The target was a DUF3575 domain-containing protein from a Saprospiraceae bacterium.

Target sequence, possibly a single domain: MNTKHFILFTFLLLFVTPLSSQNMSREIGIRFSGLDDFDFIYKKSADGLKYKRYRIAASSLSLALVEDTRLSFNVSYARGIEKRKSVTDQLKFIYGWEPGINFSLAYANESALGTVGIYLGYVLGFQYDFSDKFYINLETIPTLALSTNYTDEDFGEDVLINAGFNSSSAALTLAYKFSSPARK

Starting minibinder: GPPKRIGVRILVIPDIDPEPGYYSITIRITFYDLDDPDAPKRMAKKDELFAFQLEAARERRRRQ

Folding the sequences together gives this model.
């Protein structure tokens, strides 16, 4: 088996595994944080009440000044727990917590600066199930963060620690449910 | 031989943006060779890069 066939088989196996699993509630969604920013979300649960949630976000920003272009890139990954409490048949209160990691790069003046951080978010919101397969939610994730920076030019010359809090605006998520546990 | 002379600069940088509700503090400690005539230039270049990174982070928060 050559390398291309091995990669293809591995990739196919990754896709088949979720389909052959299993008595779990599973959901995928997109969280919108503005017009051009969105997060991918995956959630799973065995009981429909407590969900493990996985959130990946990426963004970029460029700023062009006279004859100088500046660029930044940011990626984050969070893995947490979300609990759902029914308010009505279609409306649920959601709450939980979501630790994560963050990496960003800033490029300016032919130099690069990296940032690595950890954060802890608290999830609050409401979910509206408008069908058996789809829901929307509106949630906010106030977040405490701790990070440090590295640069490529003067390794070891700087030590930087940042600590911060973001109260977060509410954001809208559209989600699709594609499996459920075998019950009743 | 004489020991190397090391300078230390400590910066405490608050970043408060109440419109999205963001509050942070940065402690940045820089070590530099006191006998290097180019150290001020390198520090100024890094200060500019950190300023851009802070502005880029502020713009990202405004989009959220």

All structures and outcomes described here are computational predictions, and none was measured in a laboratory.

Step 1 made the replacements K45I and Q53K in the binder's helix, and the design ranked worse. K45 had formed a salt bridge with target E153 and a hydrogen bond with S111, neither of which isoleucine can make. Q53 had lain against target A106 and L113 and hydrogen-bonded to T115. The variant could not be placed reliably, and the starting sequence remained the working design.

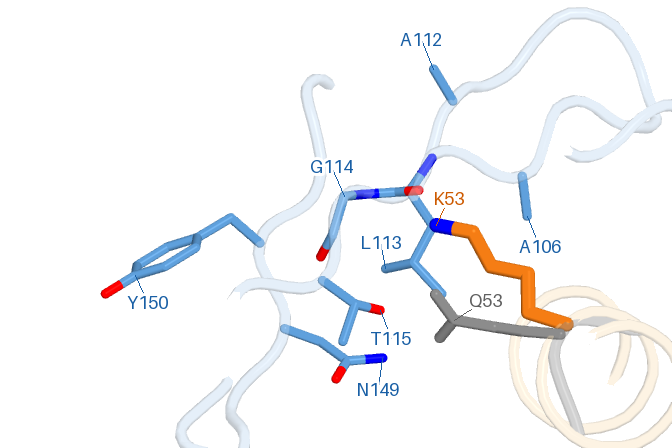
Q53K is overlaid on the earlier pose near target A106, L113 and T115, with the old side chain gray, the new one orange and target residues blue. Here and below, any dashes link polar atoms that lie close in one sampled model; the text goes by what most predictions agree on, which may be fewer bonds.

In step 2, Y22W and F31M in the binder's second strand left the ranking about the same. Tryptophan kept the tyrosine's contacts with target F165 and N166 and also reached G164. M31 retained the backbone hydrogen bond to target E157, which needs no particular side chain. Neither replacement was kept.

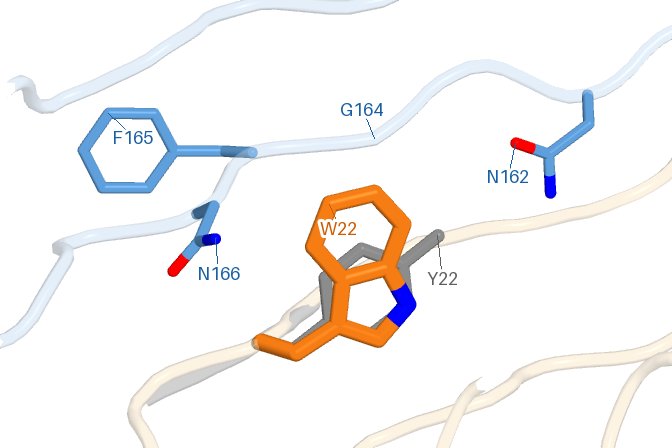
Y22W is shown beside target G164, F165 and N166.

Step 3 combined R28K in the strand with E48Y in the helix, and predicted affinity decreased. R28 had paired with target D158 and rested against L160, while E48 had formed a salt bridge with target R70 and a hydrogen bond with N109. Lysine preserves the charge, whereas tyrosine swaps an acid for a bulky ring, but without a dependable pose neither could be blamed. The pair was dropped.

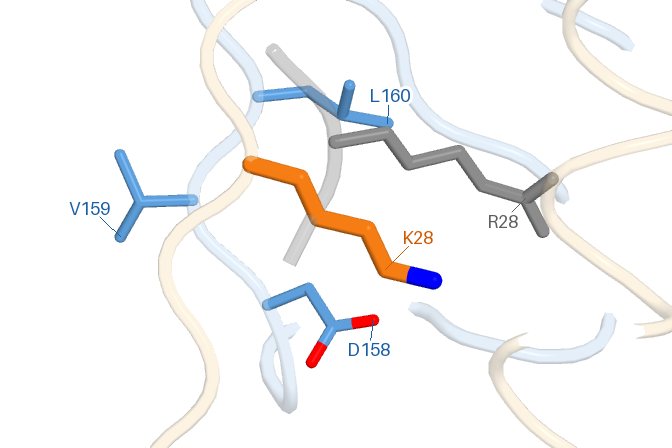
R28K is shown with target D158, V159 and L160.

With I25E in the strand and K46A in the helix, step 4 ranked far worse and was discarded. K46 had formed salt bridges with target D154, E157 and D158, and alanine offers this acidic cluster no countercharge. I25 had bonded through its backbone to target A163, and glutamate is less suited to a strand. Either change could explain why no convincing complex emerged.

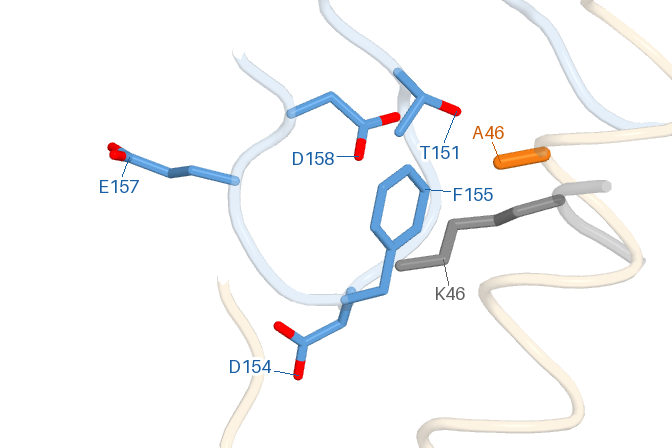
K46A is shown near target D154, E157 and D158.

Step 5 introduced I29Y and E48A, and the modelled interface improved. Y29 kept the backbone hydrogen bond to target V159. A48 gave up the salt bridge with target R70 and only grazed N109. Elsewhere, binder R42 lost its salt bridge to target D154, and binder Q53 its bond to T115. These contacts did not explain the gain, but showed that the pairing with R70 was dispensable. Both replacements entered the working design.

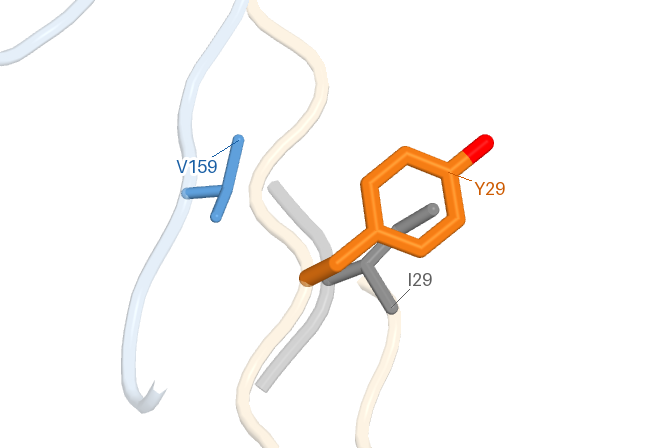
I29Y is shown beside target V159.

The helix replacements A56L and R63V made the modelled interaction weaker in step 6. Leucine reached target A106, where alanine had only brushed L61 and S72. Position 63 made slight contact before and after, but no longer offered a positive charge near target D36. The binder shifted, losing hydrogen bonds from its P20 and S24 to target S167 and N162. The added bulk at 56 may have displaced it, and the pair was not retained.

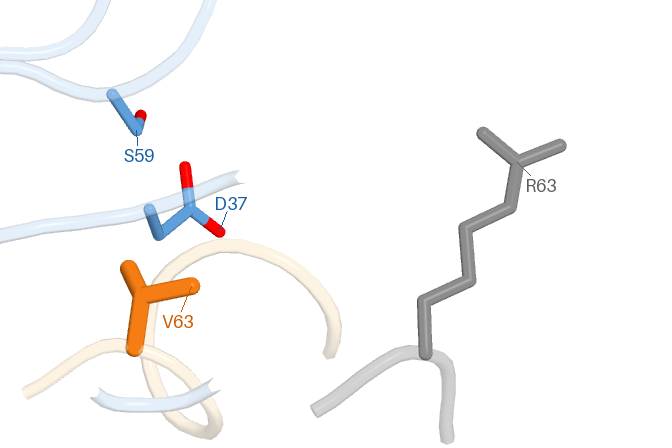
R63V is shown near target D37 and S59, with the old binder overlaid on the new pose.

Step 7 tested P20D, in the loop before the second strand, together with T30A, and predicted affinity was essentially unchanged. The backbone hydrogen bond from position 20 moved from target S167 to S168. Alanine at 30 lost the threonine's hydrogen bond to target D158, while other contacts came and went. That bond appeared nonessential, and the working design stayed as it was.

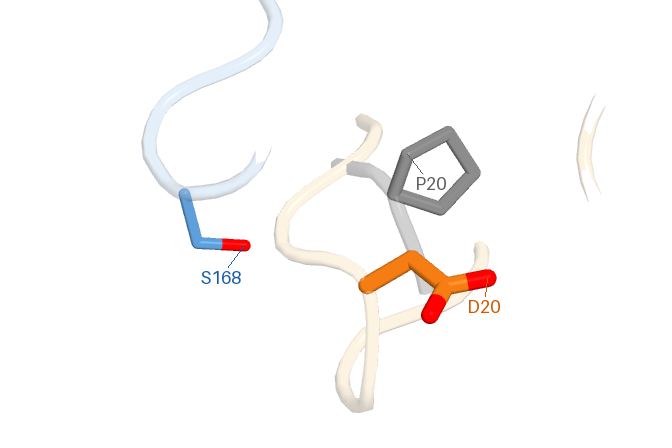
P20D is shown beside target S168.

For R28V and L49G, in step 8, predicted affinity decreased sharply. Binder L49 had nestled against target A106, Y107, A108, S111, A112 and L113. Glycine leaves this largely nonpolar patch uncovered and tends to destabilize a helix, while valine at 28 cannot form a salt bridge with target D158. Both losses were plausible causes, although no reliable pose was obtained. The variant was set aside.

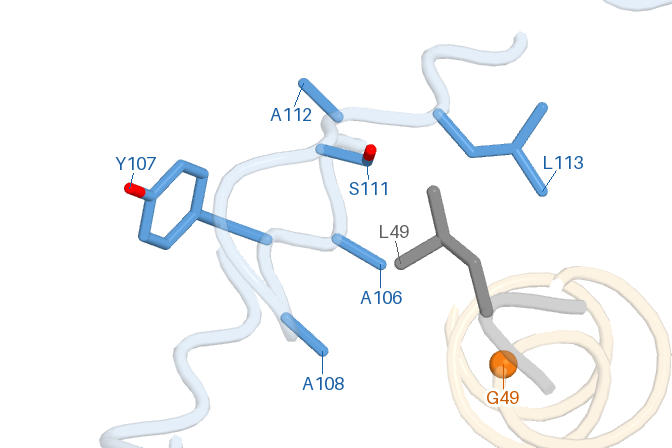
L49G is overlaid on the earlier pose among target A106, Y107, A108, S111, A112 and L113.

Step 9 paired A48V with Q64M at the binder's C-terminus, and it ranked far worse. A48 had scarcely reached target N109, and Q64 had leaned against target S33. Valine suits a helix less well than alanine, and methionine removes a polar amide, but such modest contacts did not account for so large a decline. The variant's position on the target was uncertain, and it was not kept.

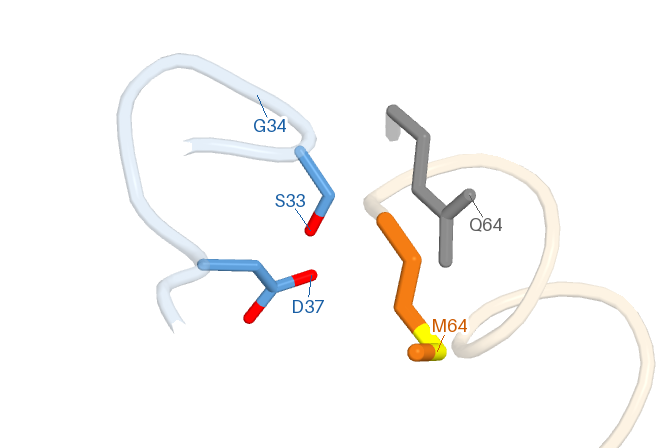
Q64M is overlaid on the earlier pose near target S33, G34 and D37.

In step 10, the strand replacements Y23G and R28K made the modelled interaction stronger. G23 preserved the backbone hydrogen bond to target F165, so the ring was not needed for pairing. K28 still lay against target D158 and L160, though without the salt bridge. Binder K45 gained a salt bridge to target E153, and binder T30 a contact with E157. Both replacements were carried forward, with no way to divide the credit. The tolerance of lysine here suggested that E48Y had been the liability in step 3.

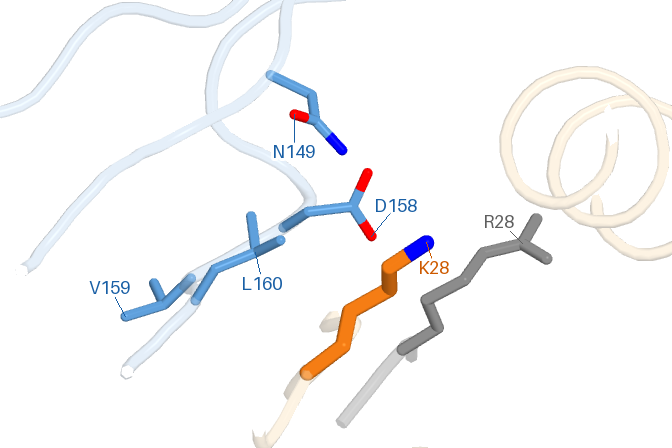
R28K is shown with target N149, D158, V159 and L160.

The modelled interface deteriorated greatly in step 11, which combined S24A with R42Q. Position 24 made only glancing contact with target N162, A163 and G164 as either residue. In the helix, R42 had lain against target D154 and formed a salt bridge with E157, whereas neutral glutamine found no steady partner. Binder I25 also lost its backbone bond to target N162. The missing charge was the likelier cause, though it was not tested alone, and the pair was dropped.

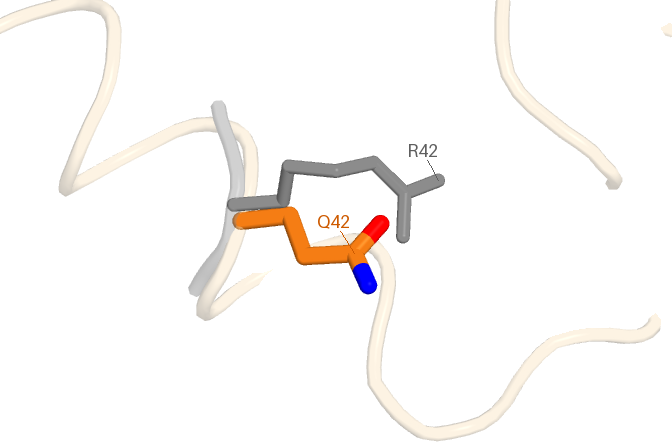
R42Q is shown with the old binder overlaid on the new pose and no target residue near enough to draw.

Step 12 brought in F31R and A56N and ranked worse. R31 kept the backbone bond to target E157 but lost the phenylalanine's nonpolar contact with V159. N56 lost the alanine's contact with target L61 and merely skimmed S62 and S72. Binder Q53 also lost its hydrogen bonds to target S72 and the L105 backbone. Polar side chains probably suited these hydrophobic neighbors poorly, and neither was adopted.

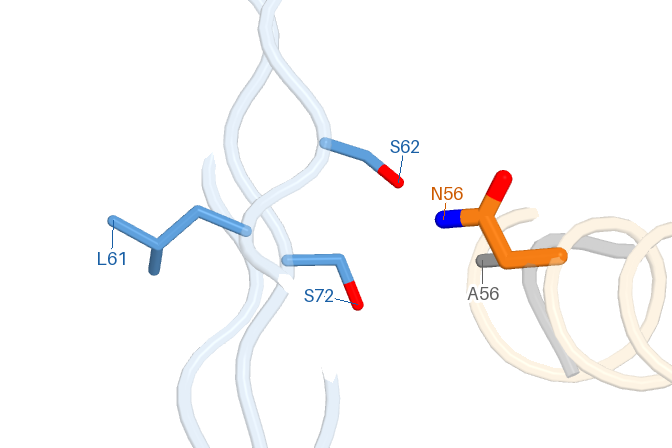
A56N is shown near target L61, S62 and S72.

With P20A and K45R, predicted affinity increased in step 13. A20 gave up the backbone hydrogen bond to target S168 and sat loosely near S167 and S169. R45 maintained the salt bridge with target E153 and added contact with S111. The longer, broader arginine may have spanned these residues better, although the loop change could also have contributed. Both joined the working design.

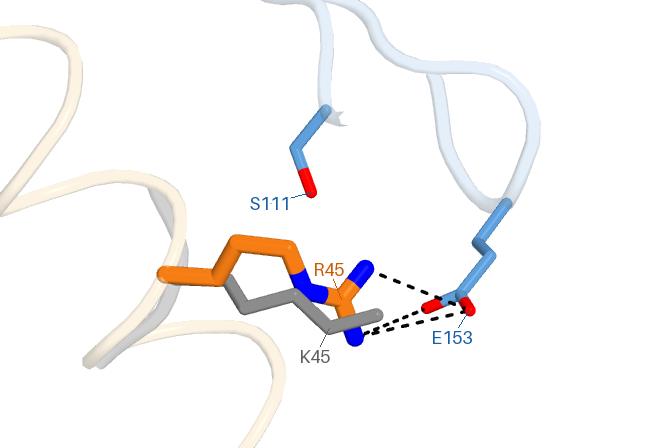
K45R is shown with target S111 and E153.

In step 14, I25L and Q53V made the modelled interaction much weaker. Q53 had hydrogen-bonded to target S72, S104 and the L105 backbone while resting against A106. The shorter, nonpolar valine made none of those bonds, and binder R60 also lost its bond to target S72. L25 stayed paired with target A163 but lost the backbone bond to N162. The broken polar network was the more evident explanation, though not an isolated one. The pair was discarded.

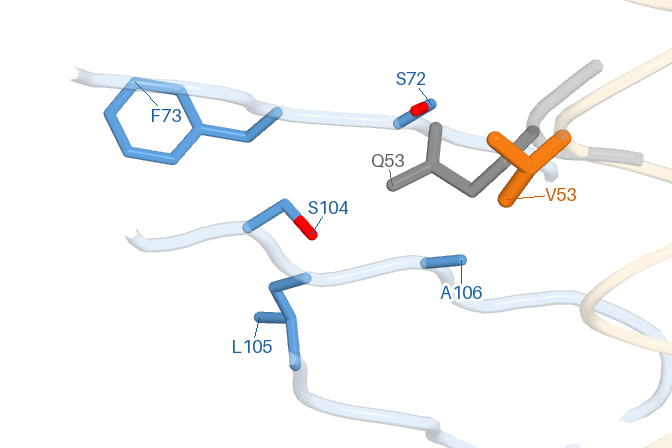
Q53V is shown with target S72, S104, L105 and A106.

Step 15 removed hydroxyl groups from the strand through Y22F and Y29F, and the ranking held about level. F22 settled against target N166, where tyrosine had only brushed F165, and F29 kept the backbone bond to target V159. Neither hydroxyl seemed important, and the working design was unchanged.

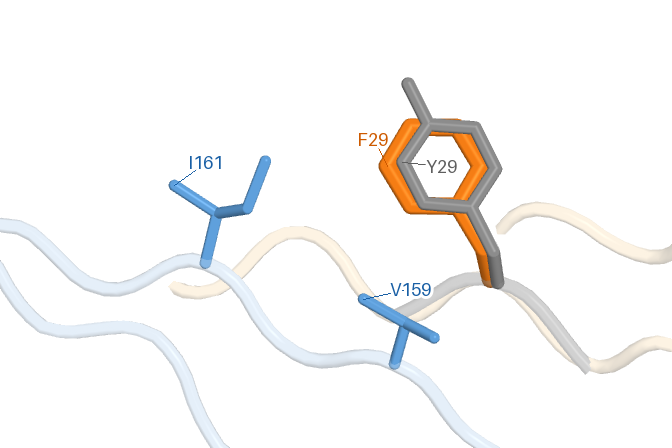
Y29F is shown beside target V159 and I161.

T30E and Y32H followed in step 16, and the modelled interface deteriorated markedly. T30 had contacted target E157 and hydrogen-bonded to D158, whereas glutamate put a negative charge next to D158. H32 lost only a faint contact with target E157. Since T30A had been tolerated in step 7, repulsion was a likelier cause than the lost hydrogen bond. Neither replacement was kept.

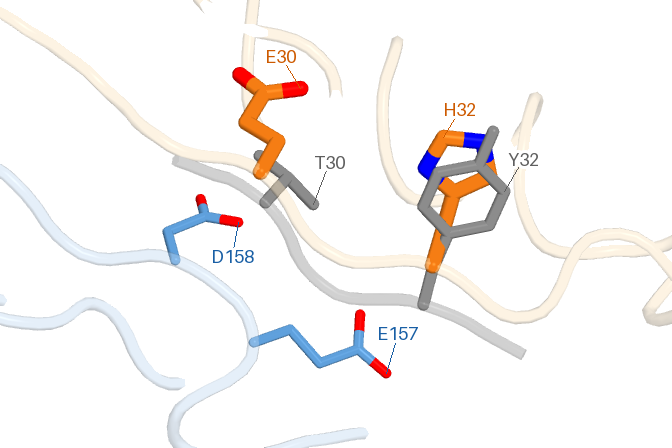
T30E and Y32H are shown near target E157 and D158.

Step 17 applied Y29I and Y32L, with little change in predicted affinity, and the pair was not adopted. I29 retained the backbone bond to target V159, and L32 had no lasting target contact. The tolerance of leucine at 32 pointed further toward T30E as the problem in step 16. Restoring isoleucine at no evident cost also hinted that E48A had mattered more in step 5.

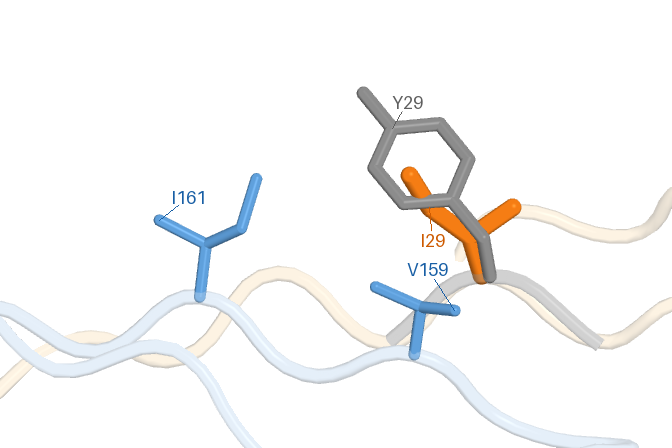
Y29I is shown beside target V159 and I161.

The best design overall came from step 13 and carried P20A, Y23G, R28K, I29Y, K45R and E48A. It ranked far better than the start and had a confidently predicted interface.

Final sequence: GPPKRIGVRILVIPDIDPEAGYGSITIKYTFYDLDDPDAPKRMARKDALFAFQLEAARERRRRQ

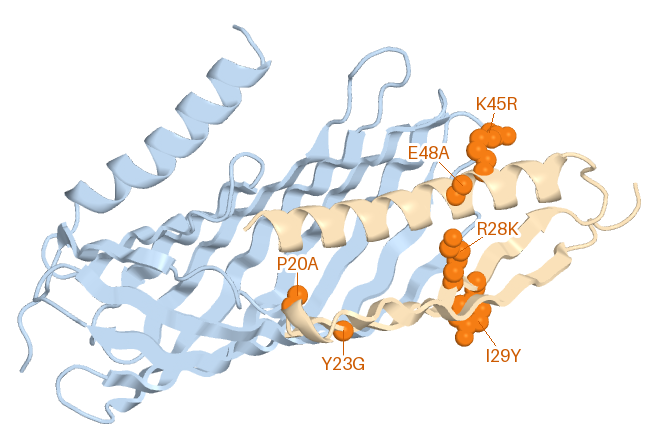
The whole final complex is shown with the target pale blue, the binder pale orange and side chains that differ from the start as orange spheres.

For this target, the predictions favored a binder strand, positions 23 to 31, paired through its backbone with target E157 to F165. Several side chains there could vary: glycine served at 23, lysine or arginine at 28, and isoleucine or an aromatic residue at 29. Isoleucine at 25, a small neutral residue at 30 and a hydrophobic one at 31 were the safest choices.

On the binder's helix, the predictions favored positive charges at 42, 45 and 46, facing target E153, D154, E157 and D158. They also favored leucine at 49 over the patch around target A106 and L113, and glutamine at 53 bonding to target S72, S104 and L105. Alanine suited 48 and 56, the latter beside target L61. Binder F50, F52 and R60, which were never varied, completed the surface against target L160, L71 and S72, and R63 paired with target D36.

The changes to avoid were an acid next to target D158, loss of the helix's positive charges, loss of L49 or Q53, and enlargement of the alanines at 48 and 56. Because replacements were always made in pairs, each of these preferences remained an inference.